An arginine on a strand of the bacterial ribonuclease P protein component offered a binder both a positive charge and a long side chain to rest against. Beside it lay a pair of valines, with further arginines and lysines on the surrounding helices and loops.

Target sequence: MAVRVRRLMVRSDFLKVKLGRRASTQSFVVQYLDVEAEDGLAVGFTASTKGVGNAVARNRARRRLKAVFDEVCRLNPDAAGQGKWLVLVAKAPILEIDYKYLVKDMRKALTEAGITC

Starting sequence of the 66-residue helical minibinder: QNSEDEDEEILLILIALIILAAAEDGGADALETFDLSMLDPEDQKFVKKNRKEIQEIIKEEAEDAA

Predicted structure:
């Protein structure tokens, strides 16, 4: 995971601002953090045992999240300059949901989060 | 589960990832090496209150990254 957090620690109210900022779908959550534009766009993909299951299930969930994010957003050059750090958190339905619906959900969630793709 | 449970789970995960990314040596020991005094008192209290859950998530993330 490539989360850039060094500047987050010096901005003491950062966690308070981020408590309520998320876009949820049936199979994943996009938690997003505003950072300085020079820090660009960074994305992490995560799954917990409580949310998804064992290591095999967590690895599958993360791979599906990454694949659909890359399809929706990877090649947009404007995304790199946005000053956003994203943490995508899988929910259990991601293991079985049809990929086509994942793509639609990802586009909607990233738009709700203000991410230009 | 309701939206309050989701909110708390996401916050635990987010804080675990922040600690893991910010710690000097990272990995499963990130919480032990992370200087909590770098956080505001409220954040320090949340980490102390939820230390076990945060440690579990850090361990899972380190394991999954291997």
């Amino acid at each position: 995971m490539a989360v850039r957090v060094r500047r987050l620690m010096v901005r003491s109210d950062f966690l308070k601002v981020k408590l309520g900022r998320r876009a949820s779908t049936q199979s994943f959550v996009v938690q997003y953090l505003d950072v300085e534009a020079e820090d660009g766009l960074a994305v992490g993909f995560t799954a917990s045992t409580k949310g998804v299951g064992n290591a095999v299930a967590r690895n599958r969930a993360r791979r599906r999240l990454k694949a659909v994010f890359d399809e929706v957003c990877r090649l947009n050059p404007d995304a790199a300059g946005q000053g956003k750090w994203l943490v995508l958190v899988a929910k259990a339905p991601i293991l079985e949901i049809d990929y086509k619906y994942l793509v639609k959900d990802m586009r909607k969630a990233l738009t709700e989060a203000g991410i230009t793709c | 589960q309701n939206s309050e449970d989701e909110d708390e789970e996401i916050l635990l995960i987010l804080i675990a990832l922040i600690i893991l990314a910010a710690a000097e040596d990272g990995g499963a020991d990130a919480l032990e090496t992370f200087d909590l005094s770098m956080l505001d008192p409220e954040d320090q209290k949340f980490v102390k209150k939820n230390r076990k859950e945060i440690q579990e998530i850090i361990k899972e993330e380190a394991e999954d990254a291997a």

All structures and effects described here came from computational prediction, and real binding may differ. Each design was built from, and compared with, the best sequence up to that point, called the parent sequence. Substitutions always refer to the binder.

## Design 1: Glu9→Asp, Ala21→Gly

In the binder's first helix, Glu9 hydrogen-bonded to target Ser48 and Ala21 rested against target Val5. The prediction for shortening both was that binding went down. No reliable complex emerged. Aspartate may have lacked the necessary reach, or glycine may have loosened the helix.

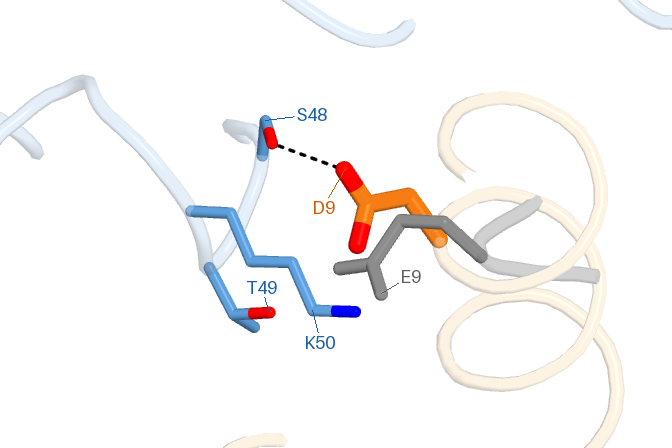
Glu9→Asp near target Ser48, Thr49 and Lys50, with the old side chain gray, the new one orange and target residues blue. These views use one predicted model apiece and draw its polar contacts as dashes; the discussion ignores those that don't recur across predictions.

## Design 2: Leu14→Phe, Glu61→Gly

Leu14 lay against target Gln31, while Glu61, in the second helix, hydrogen-bonded to target Thr46. The pair was flagged for a possible large loss of affinity. The binder could not be placed with confidence, perhaps because the ring crowded the interface or because glycine destabilized the helix.

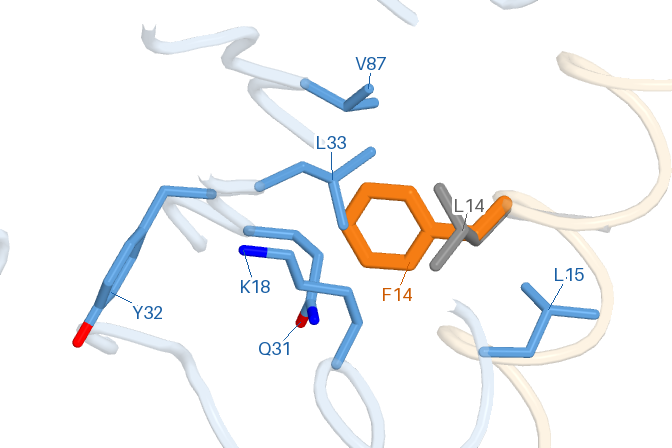
Leu14→Phe, overlaid on the parent's pose, near target Lys18, Gln31 and Val87.

## Design 3: Asp7→Ala, Asp40→Ser, Glu42→Ala

Asp7 formed a salt bridge with target Arg22, whereas Asp40 in a loop and Glu42 in the second helix had no lasting partners. The variant behaved in the model as an equivalent binder and was not kept. Ala7 only grazed Arg22, but binder Leu11 and Asp43 gained contacts with target Lys18 and Phe14, respectively, possibly offsetting the lost bridge.

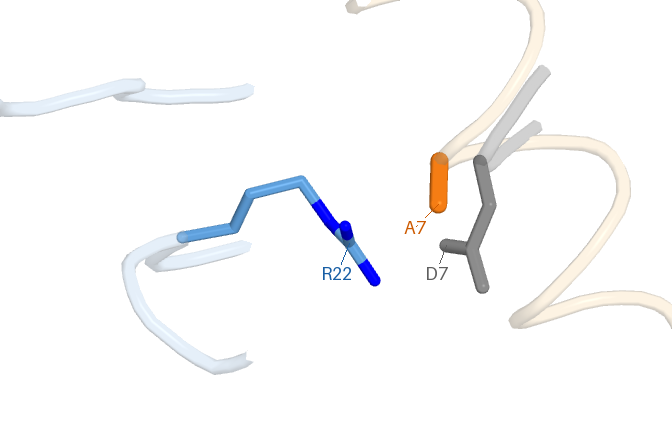
Asp7→Ala beside target Arg22.

## Design 4: Glu9→Leu, Ile10→Val

Glu9 bonded to target Ser48, and its neighbor Ile10 nestled among target Arg22, Val29, Gln31 and Val89. The computed result was a probable improvement, and this became the parent sequence.

Leu9 lay against target Lys50, Gly51 and Val89, while Val10 kept Arg22, Val29 and Gln31. Elsewhere, binder Leu12 reached target Lys50 and binder Glu60 formed a salt bridge with target Arg58, although Ala21 and Glu61 lost their partners. Burying nonpolar surface may have been worth more than an exposed hydrogen bond, but neither substitution was tested alone.

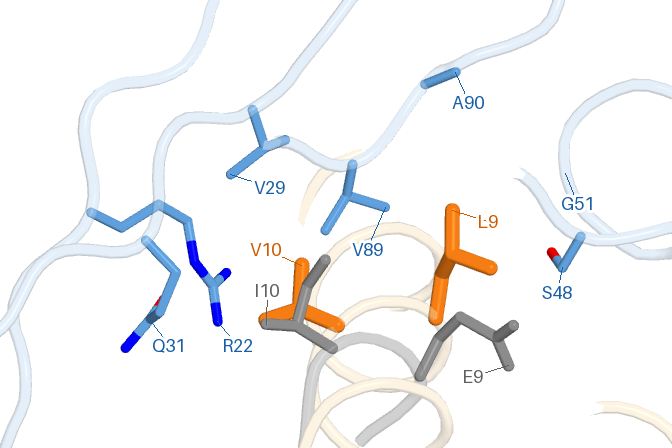
Ile10→Val and Glu9→Leu among target Arg22, Val29, Gln31, Ser48, Gly51 and Val89.

## Design 5: Leu9→Ala, Asp64→Asn

Leu9 covered target Lys50, Gly51 and Val89, and Asp64, late in the second helix, paired with target Arg58 and Arg62. The variant was predicted to associate far less readily than the parent sequence. It yielded no dependable pose. Nonpolar bulk and a negative charge had been removed together, and either could have mattered.

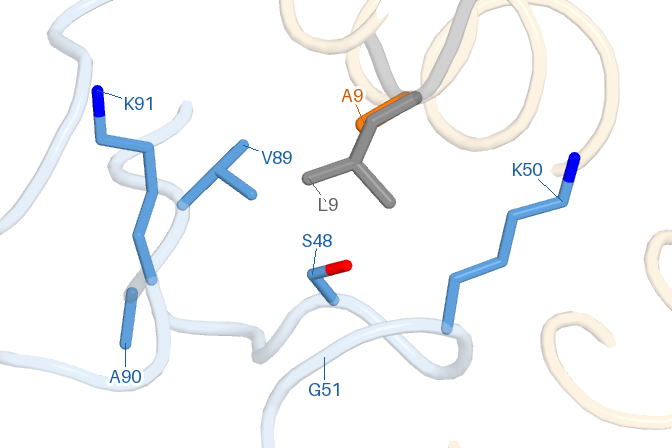
Leu9→Ala near target Lys50, Gly51 and Val89.

## Design 6: Val10→Arg, Leu17→Val

Val10 sat among target Arg22, Val29 and Gln31, while Leu17, two turns along the helix, brushed target Thr46 and Val87. The modelled effect was strongly unfavorable, with no trustworthy complex. A long, positive side chain probably fitted poorly beside Arg22, though valine, which favors helices less than leucine does, may also have contributed.

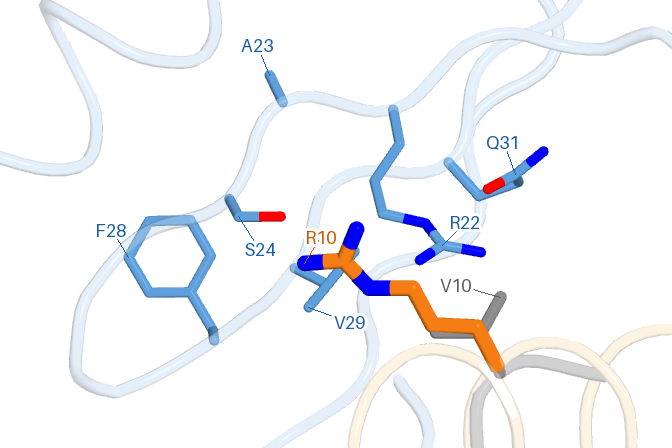
Val10→Arg, overlaid on the parent's pose, near target Arg22, Val29 and Gln31.

## Design 7: Leu12→Met, Ala22→Asp

Leu12 touched target Lys50, and Ala22, farther along the first helix, had no regular partner. Predicted binding stayed flat, and the parent sequence was retained. Met12 preserved the Lys50 contact, and Asp22 added a salt bridge with target Arg11. That pairing may have barely repaid the cost of displacing water from the charges.

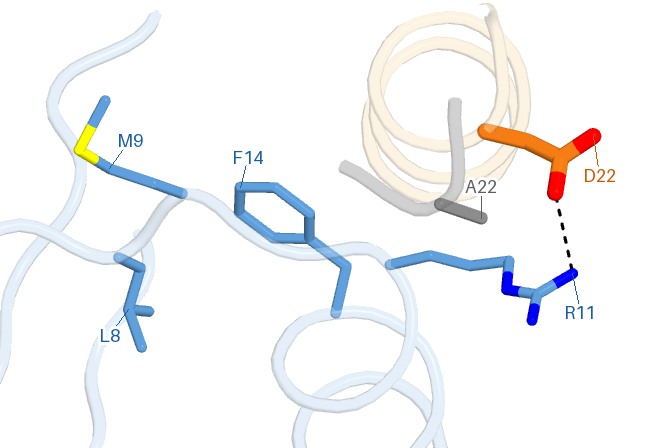
Ala22→Asp near target Met9, Arg11 and Phe14.

## Design 8: Ala21→Trp, Ile57→Trp

Ala21 lightly touched target Met9, and Ile57 in the second helix lay against target Ser48. The prediction flagged a possible large drop in affinity. The binder adopted a different pose, with Trp21 against target Arg4 and Trp57 hydrogen-bonded to the backbone of target Phe45. The original arrangement probably lacked room for one or both rings.

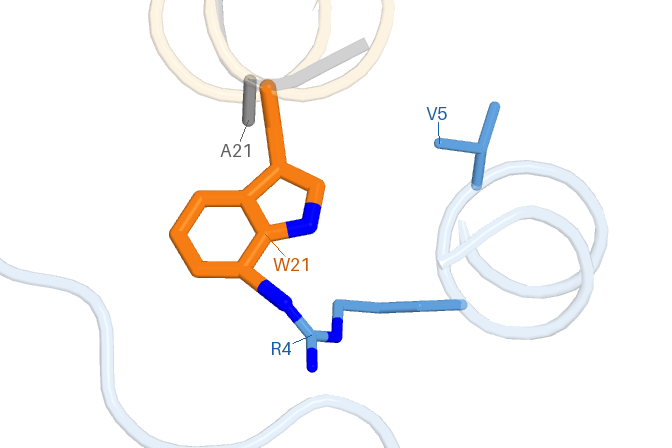
Ala21→Trp near target Arg4 and Val5, with the old binder overlaid on the new pose.

## Design 9: Leu17→Val, Glu60→Arg, Asp64→Glu

Leu17 skimmed target Thr46 and Val87. Glu60 hydrogen-bonded to the side chain and backbone of target Thr49 and paired with Arg58, while Asp64 bridged target Arg58 and Arg62. The variant behaved computationally as a severely compromised binder, with no convincing pose. Reversing a charge beside Arg58 was a plausible cause, although the other substitutions could have shared responsibility.

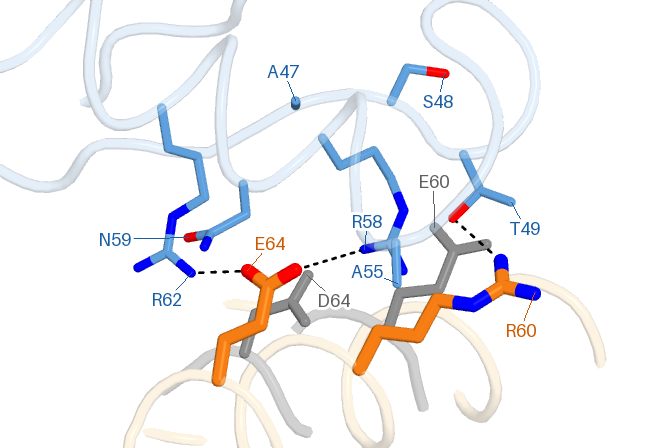
Glu60→Arg and Asp64→Glu near target Thr49, Arg58 and Arg62.

## Design 10: Glu24→Gln, Ala65→Tyr

Neither Glu24, in a loop, nor Ala65, at the end of the second helix, made sustained contact with the target. For predicted binding, the pair was probably a wash, and it was set aside. Gln24 remained free and Tyr65 only brushed target Ala2, as suited positions outside the main interface.

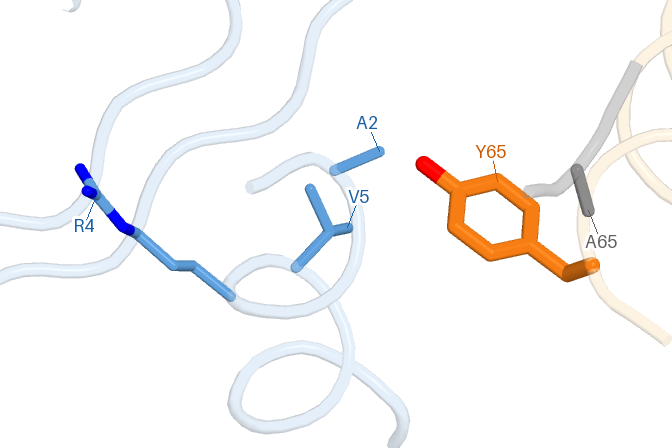
Ala65→Tyr near target Ala2, Arg4 and Val5.

## Design 11: Leu14→Phe, Ile18→Leu

Leu14 rested on target Gln31 and Val87, and Ile18, a turn away, on target Phe14. This variant was expected to associate much less readily than the parent sequence. The new ring added target Phe14, Val17 and Lys18 to its partners, and Leu18 kept the existing contact. However, binder Val10 lost target Arg22 and Val29, suggesting that the extra bulk had levered the helix out of place.

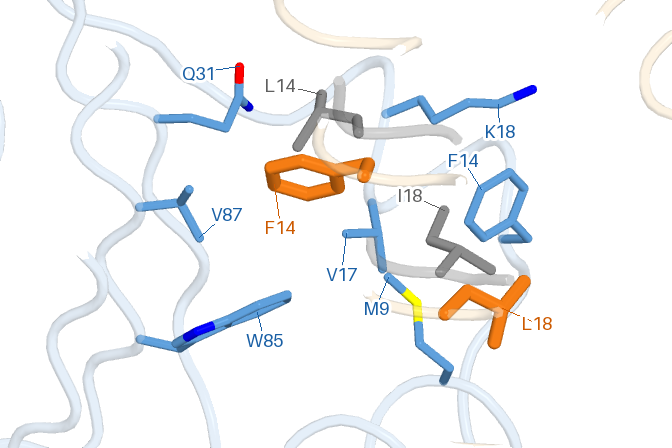
Leu14→Phe and Ile18→Leu near target Phe14, Val17, Lys18, Gln31 and Val87.

## Design 12: Val10→Ala, Ile18→Leu, Asp64→Glu

Val10 contacted target Arg22, Val29 and Gln31; Ile18 met target Phe14; and Asp64 paired with target Arg58 and Arg62. The computed effect was highly unfavorable, and no pose could be trusted. Alanine may have left a gap at position 10, but both other substitutions had also appeared in poorly performing designs.

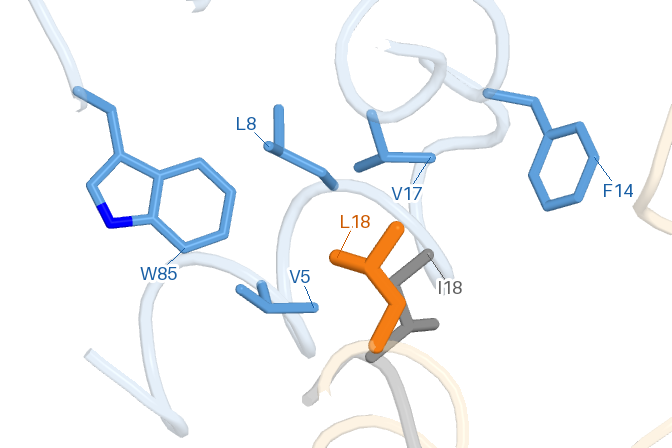
Ile18→Leu near target Phe14, Val17 and Trp85.

## Design 13: Leu11→Asp, Ile15→Leu

Leu11 and Ile15 lay a turn apart on the first helix, and neither had a consistent target partner. Here predicted binding went up, and the design became the parent sequence. Asp11 formed a salt bridge with target Arg22, and Leu15 settled against target Lys18. The pair apparently put idle positions to use, one matching a charge and the other meeting the lysine's hydrocarbon stem.

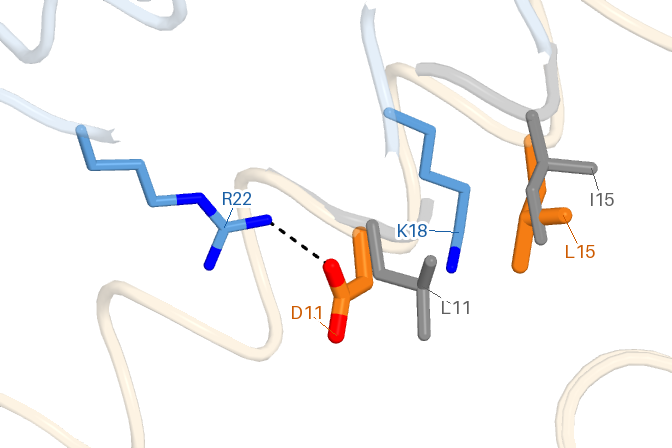
Leu11→Asp and Ile15→Leu beside target Lys18 and Arg22.

## Design 14: Val10→Ile, Asp11→Leu

In the new parent sequence, Val10 touched target Arg22, Val29 and Val89, and Asp11 paired with Arg22. Restoring the starting residues was flagged as a possible affinity loss. Ile10 kept the same partners, whereas Leu11 found none, so the missing salt bridge was the likelier explanation.

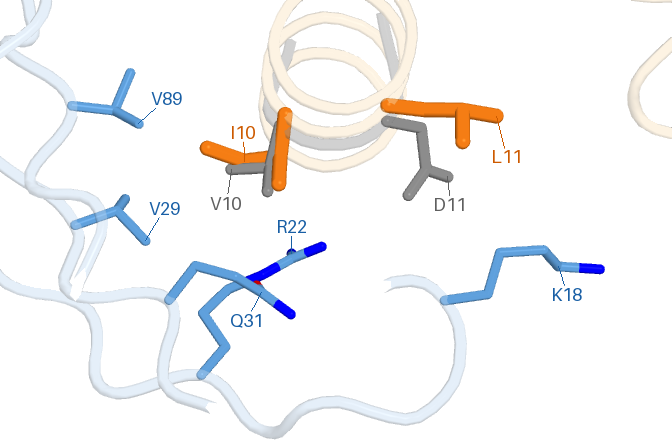
Val10→Ile and Asp11→Leu near target Lys18, Arg22, Val29 and Val89.

## Design 15: Glu8→Gly, Asp11→Asn, Leu17→Arg

Glu8 had no stable target contact, Asp11 bridged to target Arg22, and Leu17 now lay against target Phe14. The variant behaved as a compromised binder in the prediction. Gly8 stayed unengaged, Arg17 still met Phe14, and Asn11 traded the salt bridge for a hydrogen bond to target Lys18. Each substitution made the binder less negative, which probably suited this basic surface poorly.

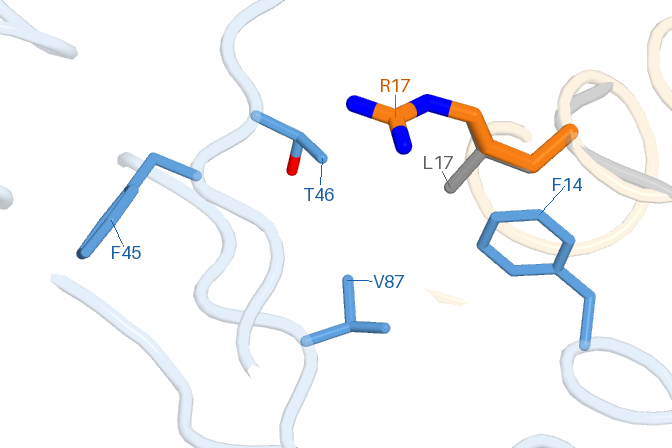
Leu17→Arg near target Phe14, Phe45, Thr46 and Val87.

## Design 16: Leu17→Val, Glu60→Trp

Leu17 contacted target Phe14, while Glu60 held target Thr49 and Arg58. The model indicated a probable, severe impairment. Val17 retained Phe14, and Trp60 spread over target Thr46, Ala47, Arg58 and Arg62 and hydrogen-bonded to Asn59. This broad contact seemingly could not replace the glutamate's Thr49 hydrogen bonds and Arg58 salt bridge. Every design containing Val17 had fared badly, however, so it too remained suspect.

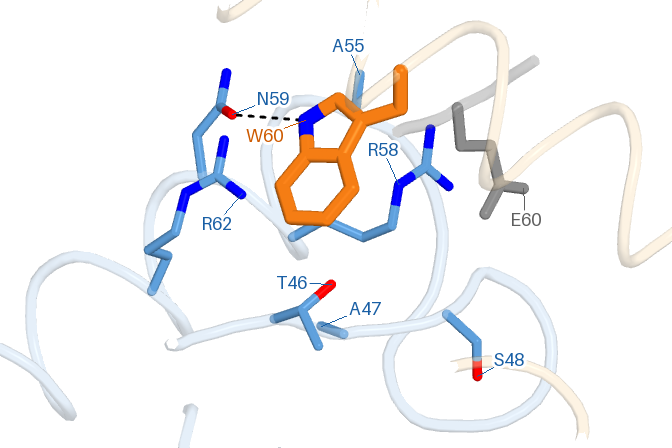
Glu60→Trp near target Thr46, Ala47, Arg58, Asn59 and Arg62.

## Design 17: Asp11→Glu, Met38→Gln, Glu53→Asp

Asp11 paired with target Arg22, the loop residue Met38 touched target Arg11, and Glu53 in the second helix paired with target Lys50. The variant was predicted to associate about as readily as the parent sequence and was not adopted. Glu11 bridged both target Lys18 and Arg22, Gln38 hydrogen-bonded to Arg11, and Asp53 kept its salt bridge. Charge seemed to matter more than length at the acidic positions.

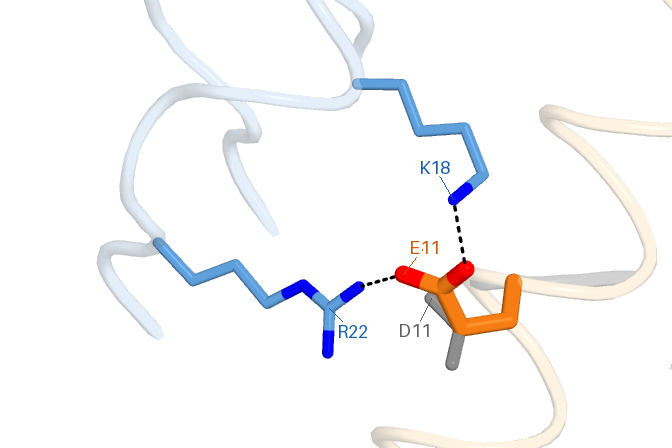
Asp11→Glu beside target Lys18 and Arg22.

## Design 18: Ile18→Val, Met38→Tyr, Ile57→Leu

Ile18 lay against target Phe14 and Leu15, Met38 met target Arg11, and Ile57 grazed target Ser48. The predicted effect was favorable, and the substitutions were kept.

Val18 added target Arg11 to its partners, while Tyr38 and Leu57 touched the target only lightly. Binder Glu61 regained its hydrogen bond to target Thr46, but the Glu60 salt bridge and some packing by Leu9 and Leu12 disappeared. The smaller valine may have let the helix settle closer, although these mixed changes did not clearly explain the gain.

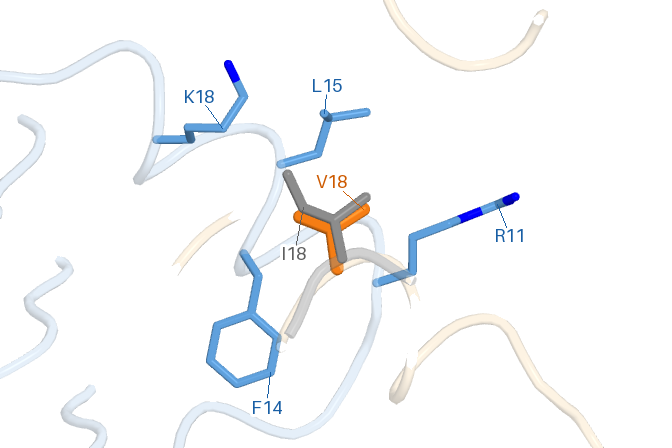
Ile18→Val among target Arg11, Phe14, Leu15 and Lys18.

## What the predictions favored

Design 18 was the best overall, with a confidently modelled interface and far better predicted binding than the start. It carried Glu9→Leu, Ile10→Val, Leu11→Asp, Ile15→Leu, Ile18→Val, Met38→Tyr and Ile57→Leu.

Final sequence: QNSEDEDELVDLILLALVILAAAEDGGADALETFDLSYLDPEDQKFVKKNRKEIQELIKEEAEDAA

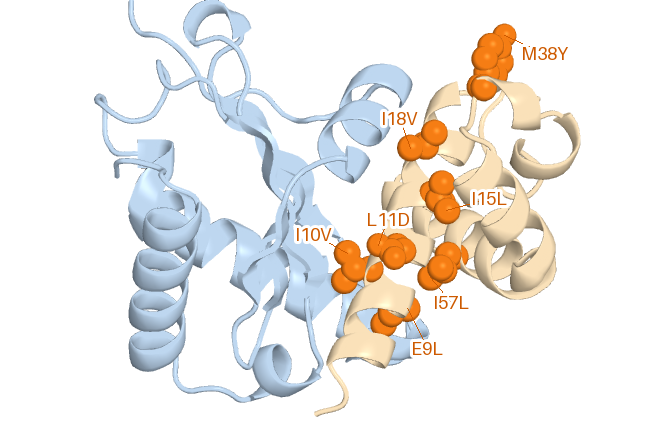
The final complex, with the target pale blue, the binder pale orange and side chains that differed from the start as orange spheres.

The predictions favored modestly sized nonpolar side chains along the binder's first helix. Leu9 met target Lys50, Val10 met Arg22, Val29 and Val89, and Ile13 met Thr46 and Ser48. Binder Leu14 and Leu15 lay against target Lys18, with Leu14 also reaching Gln31 and Val87, while binder Leu17, Val18 and Ala21 gathered around target Phe14.

Acidic residues flanked this strip. Binder Asp7 and Asp11 paired with target Arg22, and a negative charge at position 11, from aspartate or glutamate, had the clearest support. The untested Glu6 and Glu63 paired with target Lys91 and Arg58, respectively. Binder Glu60 hydrogen-bonded to target Thr49, and Asp64 bridged target Arg58 and Arg62.

The predictions disfavored designs with large rings at binder positions 14, 21, 57 or 60, arginine at 10, 17 or 60, alanine at 9 or 10, valine at 17, leucine at 18, glycine within the helices, or a replacement for Asp64. Because substitutions always came in groups, these warnings applied most firmly to the combinations tried. Overall, the modelled target preferred a snug nonpolar fit bordered by negative charge, and added contacts alone did not ensure a gain.